# Designing a nanobody against a bacterial CoA-binding protein

The target is a bacterial CoA-binding domain-containing protein, or possibly one domain of it.

Target sequence: METVAVVGASPLKDRYSNKAINMLNEYGHTPVPIAFKHKTIEGETVYQGLSDIPHPIDTVTMYVGVPRQEKIIKDILALKPKRVIFNPNTENPAVYDRLRSAGIQVQEACTLVLLKTNQY

Starting nanobody: QVKLEESGGGLVQAGGSLRLSCAASGRTSGINTMGWFRQTPGKERELVAAIVLKIGRTHYADSVKGRFTISRDNAKSTVYLQMNSLKPEDTAVYYCAARFRGSYLDYWGPGTQVTVSS

Predicted complex (target, then binder):
């Protein structure tokens, strides 16, 4: 039972980040959507940035591509979650050593597949 | 606003069984997950088992897989932990927990002692 930040959250139901919010709830976790727009997504309170979350986060799941990640990585280092999951098309090997040196587990995987296969 | 009450704890010989119950009362609408944690003195609480109330999906700590079973009765807002093949290392205070959808905090019961003698 984790609290999970979903970076790149979307209200559009065909997006993997939207499906992840719903599936995290179905698997007993608490999704925390991060998006610039919107007040709620799938009934969850949305924060504009990781630095705006008023509580600890266990896992960050990344749904934004590398060009948008620079500030997000800095915020992750300050947040110090247990793990960051880089979903397909979000992989950024250049930052993995920085994350790991800060004690953060790095995983390249599809979050939906991890949940469905009990590998989460 | 939600109240969790555990029952079924006690003293049991190694190899024996116990069944814990946790009844939720008050505002129970919106609870997504209920589960059991345990704690020994000087250690942090550890997850034992959890169940997602709507769909019945379960999770177990590796140390209890195959011996413990979590189940639910949604009509009674109650979850159960059947503990079989108990070992002295299962001795702990067992806490019921509930998490509402969208919440980062758990609600906790007062705990029930389980003591497994060798």
């Amino acid at each position: 039972m984790e609290t999970v930040a979903v970076v790149g959250a979307s209200p559009l139901k065909d997006r993997y980040s939207n499906k992840a919010i719903n599936m995290l709830n179905e698997y007993g976790h608490t999704p925390v959507p991060i998006a610039f727009k919107h007040k709620t997504i799938e009934g969850e309170t949305v924060y504009q940035g990781l630095s705006d979350i008023p509580h600890p986060i266990d896992t960050v799941t990344m749904y934004v591509g590398v060009p948008r990640q620079e500030k997000i990585i800095k915020d992750i280092l300050a947040l110090k979650p247990k793990r960051v999951i880089f979903n397909p098309n979000t992989e950024n090997p250049a930052v993995y050593d920085r994350l790991r040196s800060a004690g953060i587990q790095v995983q390249e995987a599809c979050t939906l597949v991890l949940l469905k296969t009990n590998q989460y | 606003q939600v109240k969790l009450e555990e029952s079924g704890g006690g003293l049991v010989q190694a190899g024996g069984s116990l069944r814990l119950s946790c009844a939720a009362s008050g505002r129970t609408s919106g609870i997504n997950t209920m589960g059991w944690f345990r704690q020994t003195p000087g250690k942090e609480r550890e997850l034992v088992a959890a169940i997602v109330l709507k769909i019945g999906r379960t999770h177990y700590a590796d140390s209890v897989k195959g011996r413990f079973t979590i189940s639910r009765d949604n009509a009674k807002s109650t979850v159960y932990l059947q503990m079989n093949s108990l070992k002295p290392e299962d001795t702990a205070v067992y806490y019921c927990a509930a998490r509402f959808r969208g919440s980062y905090l758990d609600y906790w019961g007062p705990g029930t002692q389980v003591t497994v003698s060798s």

The site spans the target's helix residues N22 and N25 to Y27, strand residues T3, T30 and P31, and loops including M1, E42 to T45 and H55. Numbering is sequential along each chain, not by an antibody scheme. All structures and binding effects here are computed, and none was measured.

Every substitution is in the binder, and each mutant is built from and compared with the best design so far.

## 1. V52N + R99H

What does V52N + R99H do?

Prediction: The pair is predicted to be very harmful. V52 in CDR2 rests against target E26 and Y27, while R99 in CDR3 touches target M1 and hydrogen-bonds to T3. The mutant cannot be placed reliably, and either the added polarity or the shorter reach could be responsible.

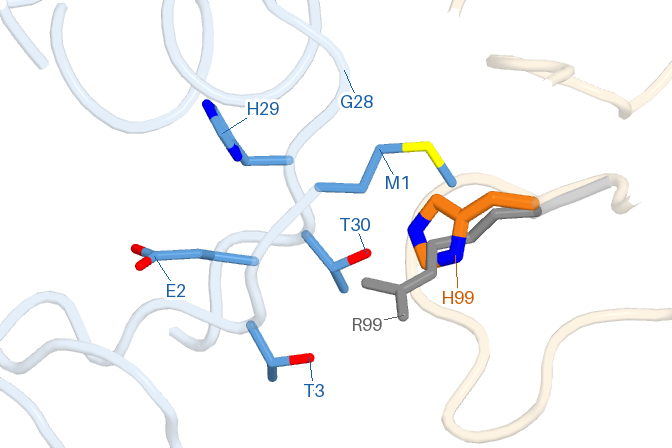
R99H overlaid on the earlier pose near target M1, T3 and T30, with the old side chain gray, the new orange and the target blue. The close-ups each come from a single predicted structure, whose polar contacts are dashed; the text goes by what most predictions agree on, which may be fewer bonds.

## 2. Y104N

How does Y104N in CDR3 fare?

Prediction: It is predicted to be harmful. The tyrosine lies against target H55, and with asparagine the pose becomes uncertain. A small amide probably cannot replace the ring's broad surface.

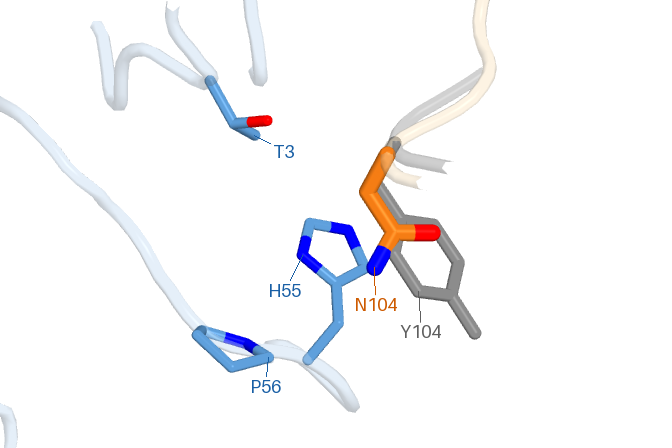
Y104N beside target T3, H55 and P56.

## 3. N32D + R57K

What follows from N32D + R57K?

Prediction: A very harmful effect is predicted. N32 in CDR1 hydrogen-bonds to the backbone of target N25, and R57 in CDR2 touches and hydrogen-bonds to target Y27. No dependable pose remains. Aspartate lacks asparagine's donor group and lysine lacks arginine's flat tip, so either could matter.

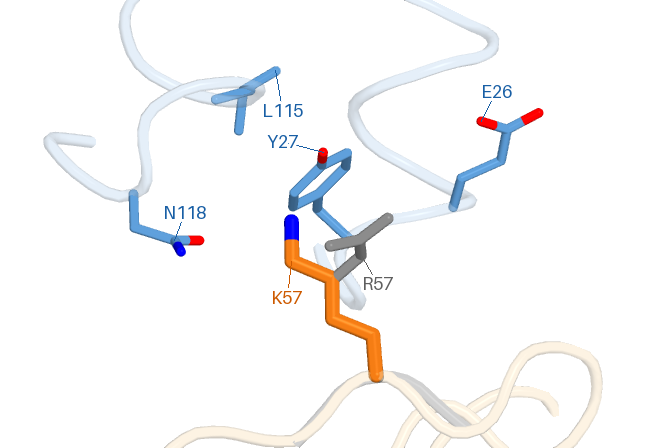
R57K overlaid on the earlier pose near target E26 and Y27.

## 4. I55V + D106L

And I55V + D106L?

Prediction: This mutant is predicted to be very helpful and becomes the best design so far. In CDR2, V55 keeps isoleucine's contact with target E26. In CDR3, D106 only grazes target M1, and L106 has no lasting partner.

Elsewhere, binder N32 settles against target N25, R99 hydrogen-bonds to N25, and H59 meets M1. Binder T33 loses target M1, V52 loses Y27, and S103 loses its backbone hydrogen bond to T30. This rearrangement may explain the gain, but neither substitution can be credited alone.

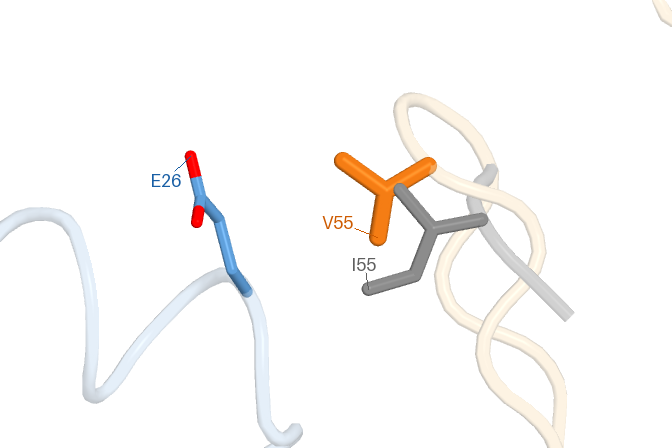
I55V beside target E26.

## 5. G30S + L105P

What comes of G30S + L105P?

Prediction: These substitutions are predicted to be helpful, and both are kept. Neither position, in CDR1 and CDR3 respectively, steadily touches the target before or after. The salt bridge with target E44 passes from binder R101 to R99, while R101 now lies against E44. Reduced loop flexibility is one possible cause.

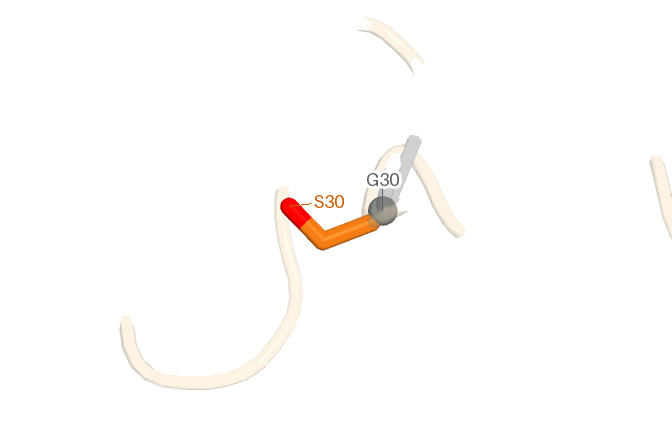
G30S, with no target residue close enough to draw.

## 6. A50L + R99Y

How does A50L + R99Y compare?

Prediction: It is predicted to be very harmful. A50 in CDR2 touches target M1, and R99 now hydrogen-bonds to target N25 and T30 alongside its E44 salt bridge. The mutant has no trustworthy pose. Leucine may crowd M1, and tyrosine removes the positive charge.

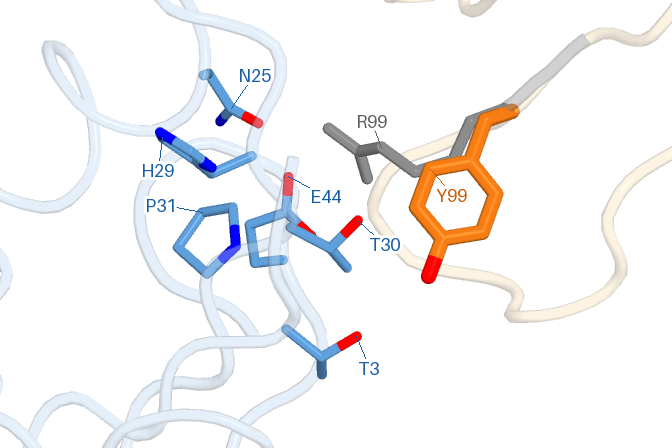
R99Y overlaid on the earlier pose near target N25, T30 and E44.

## 7. R99F

What about R99F alone?

Prediction: By itself, R99F is predicted to be very harmful. Phenylalanine can supply neither arginine's hydrogen bonds to target N25 and T30 nor its salt bridge with E44, and the pose is uncertain. The position appears to need polar reach and charge more than bulk.

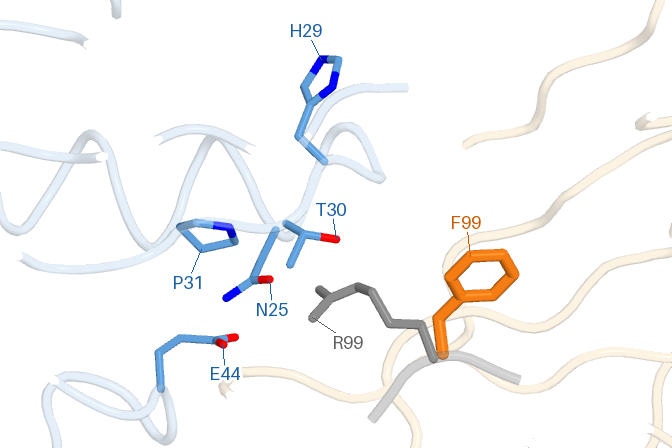
R99F overlaid on the earlier pose near target N25, T30 and E44.

## 8. Y104N

What does Y104N do in the current design?

Prediction: Again it is predicted to be harmful. Y104 now touches both target T3 and H55, whereas asparagine retains only H55. The larger side chain seems necessary to span them.

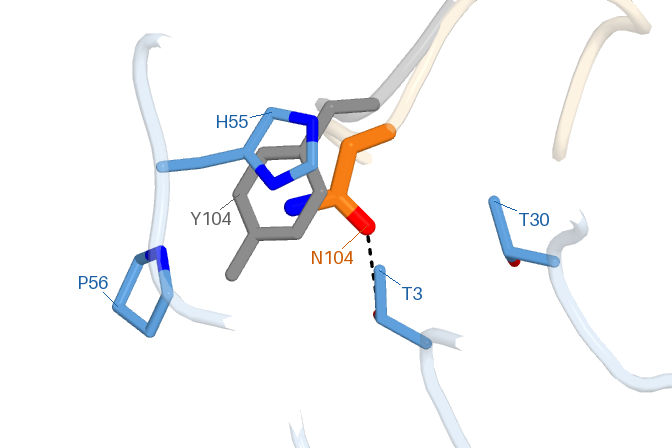
Y104N near target T3, T30 and H55.

## 9. N32D + H59L

What is the effect of N32D + H59L?

Prediction: The combination is predicted to be very harmful. N32 touches target N25 and bonds to its backbone, while H59 in CDR2 touches target M1 and bonds to the backbone of Y27. The mutant's placement is unreliable. Both new side chains lack hydrogen-bond donors, but their effects cannot be separated.

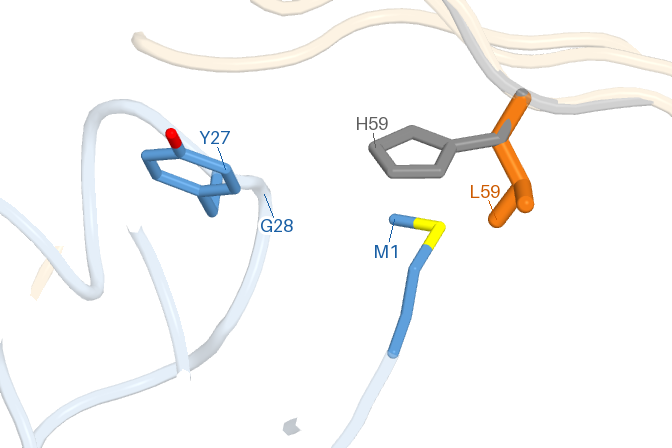
H59L overlaid on the earlier pose near target M1, Y27 and G28.

## 10. V52L + K54L

How does V52L + K54L in CDR2 fare?

Prediction: Together they are predicted to be very harmful. V52 rests on target E26, K54 has no regular partner, and the mutant yields no convincing pose. Position 52 may suit valine's compact shape, or losing lysine's charge near an acidic residue may matter.

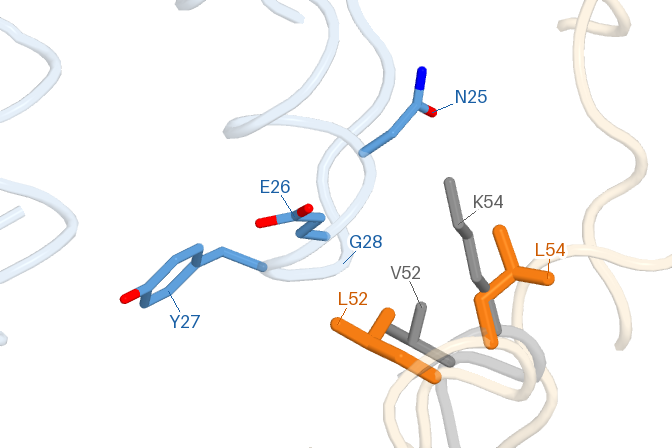
V52L + K54L near target N25, E26 and Y27.

## 11. S29D

What does S29D in CDR1 change?

Prediction: It is predicted to be harmless, with no clear gain, so S29 stays. Neither serine nor aspartate holds a contact with the target, which probably explains the tolerance.

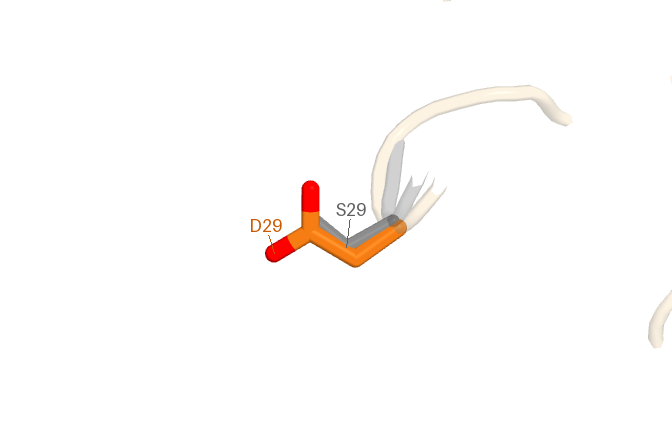
S29D, with no target residue close enough to draw.

## 12. H59M + R99W

What happens with H59M + R99W?

Prediction: This pair is predicted to be very harmful. H59 gives up target M1 and Y27, and R99 gives up N25, T30 and E44. The nanobody takes a different pose, with M59 against target L112, V113 and K116, and W99 against V113. These nonpolar contacts apparently do not compensate for the lost polar network.

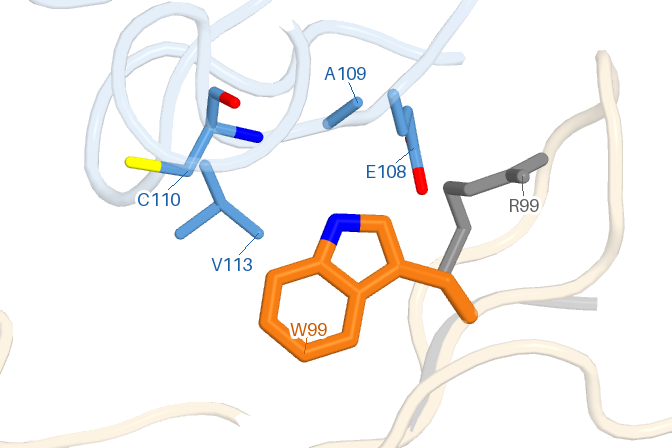
R99W near target E108, C110 and V113, with the old binder overlaid on the new pose.

## 13. F100P

And F100P in CDR3?

Prediction: F100P is predicted to be helpful and joins the best design so far. Neither residue steadily touches the target, but neighbouring R101 gains contact with target G43. Proline restricts the backbone and may hold the loop in a suitable shape.

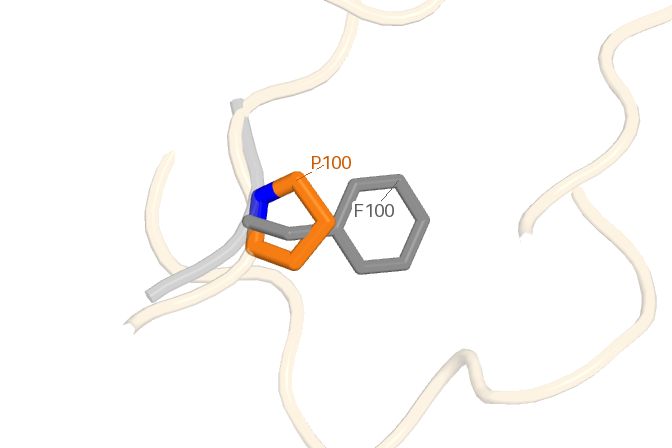
F100P, with no target residue close enough to draw.

## 14. R101A

What follows from R101A in CDR3?

Prediction: The effect is predicted to be very harmful. R101 lies along target N25, G43 and E44 and hydrogen-bonds to the backbone of E42. Alanine leaves no reliable pose, probably because it has neither the length nor the donor groups.

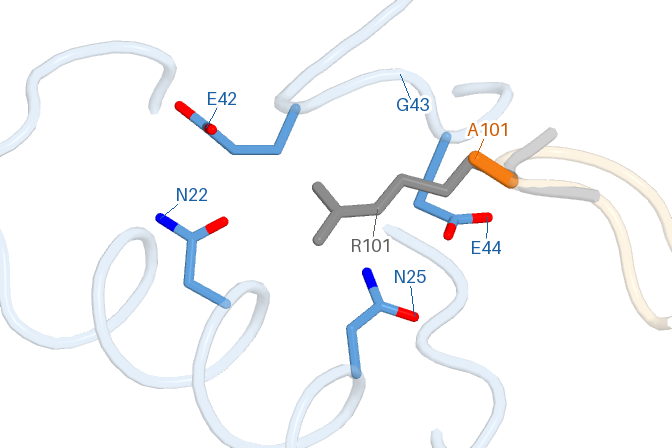
R101A overlaid on the earlier pose near target N25 and E42 to E44.

## 15. G102A

How does G102A in CDR3 compare?

Prediction: This substitution is predicted to be very harmful. The backbone of G102 hydrogen-bonds to target E44, T45 and the backbone of G43. Alanine keeps the G43 and E44 bonds and presses against E44, but loses T45. Even a methyl group seems to disturb this close approach.

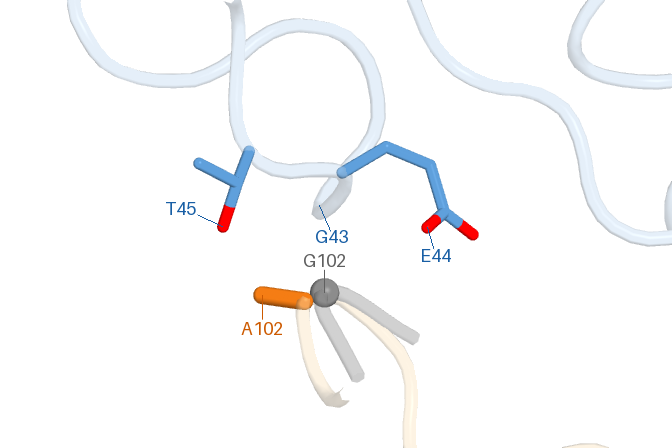
G102A beside target G43, E44 and T45.

## 16. R101Q + Y104W

What does R101Q + Y104W do?

Prediction: A very harmful result is predicted, and the pose is uncertain. Glutamine is shorter than the arginine that reaches target E42 and is uncharged, while tryptophan enlarges the ring against target T3 and H55. Either change could be responsible.

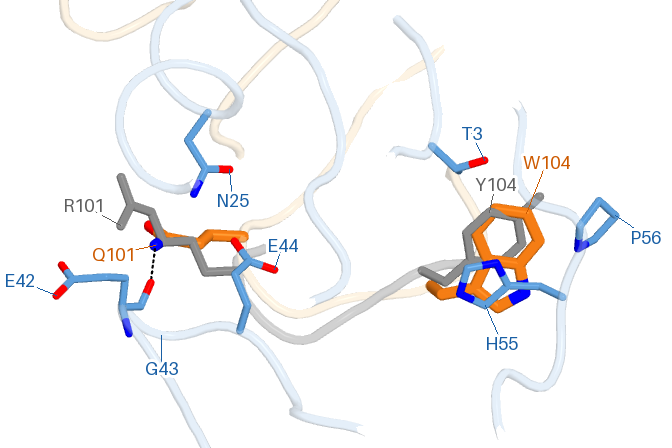
R101Q + Y104W near target T3, E42 to E44 and H55.

## 17. R101K + G102K

What comes of R101K + G102K?

Prediction: The mutant is predicted to be very harmful. R101 and G102 together hold the target's E42 to T45 loop, and with lysines no dependable pose emerges. Charge survives at 101, but the added bulk at 102 may be enough to explain the loss.

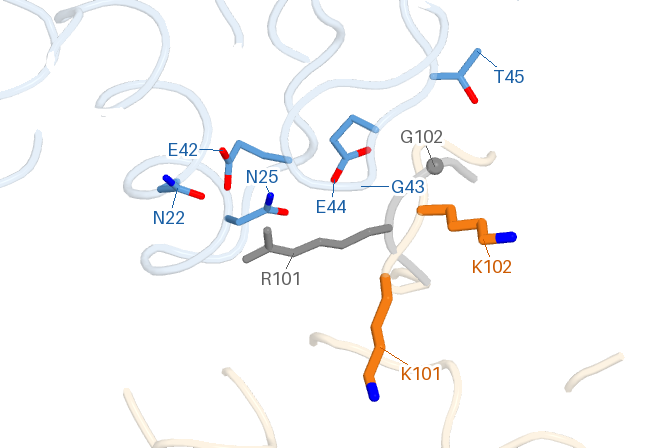
R101K + G102K near target N25 and E42 to T45.

## The best design

The best design overall is mutant 13, carrying G30S + I55V + F100P + L105P + D106L. It is predicted to be far better than the start, with a confidently modelled interface.

Final sequence: QVKLEESGGGLVQAGGSLRLSCAASGRTSSINTMGWFRQTPGKERELVAAIVLKVGRTHYADSVKGRFTISRDNAKSTVYLQMNSLKPEDTAVYYCAARPRGSYPLYWGPGTQVTVSS

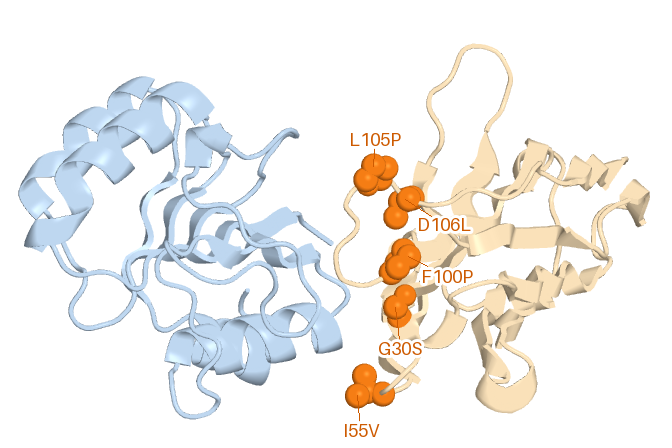
The final complex, with the target pale blue, the binder pale orange and side chains that differ from the start as orange spheres.

## What this target wants

The predictions favor a CDR3 with arginine at 99 for target N25, T30 and E44, arginine at 101 along the E42 to E44 loop, glycine at 102 for close backbone bonding, and tyrosine at 104 across T3 and H55. Single substitutions support each choice.

They also favor compact binder residues at A50, V52 and V55 against target M1 and E26, and hydrogen-bond donors at N32, R57 and H59 for target N25 to Y27, though these positions were changed only in pairs. Every gain includes a substitution outside steady contact, so loop shape probably matters too.

The predictions argue against rings at 99, shortening 101, adding a side chain at 102 and shrinking 104.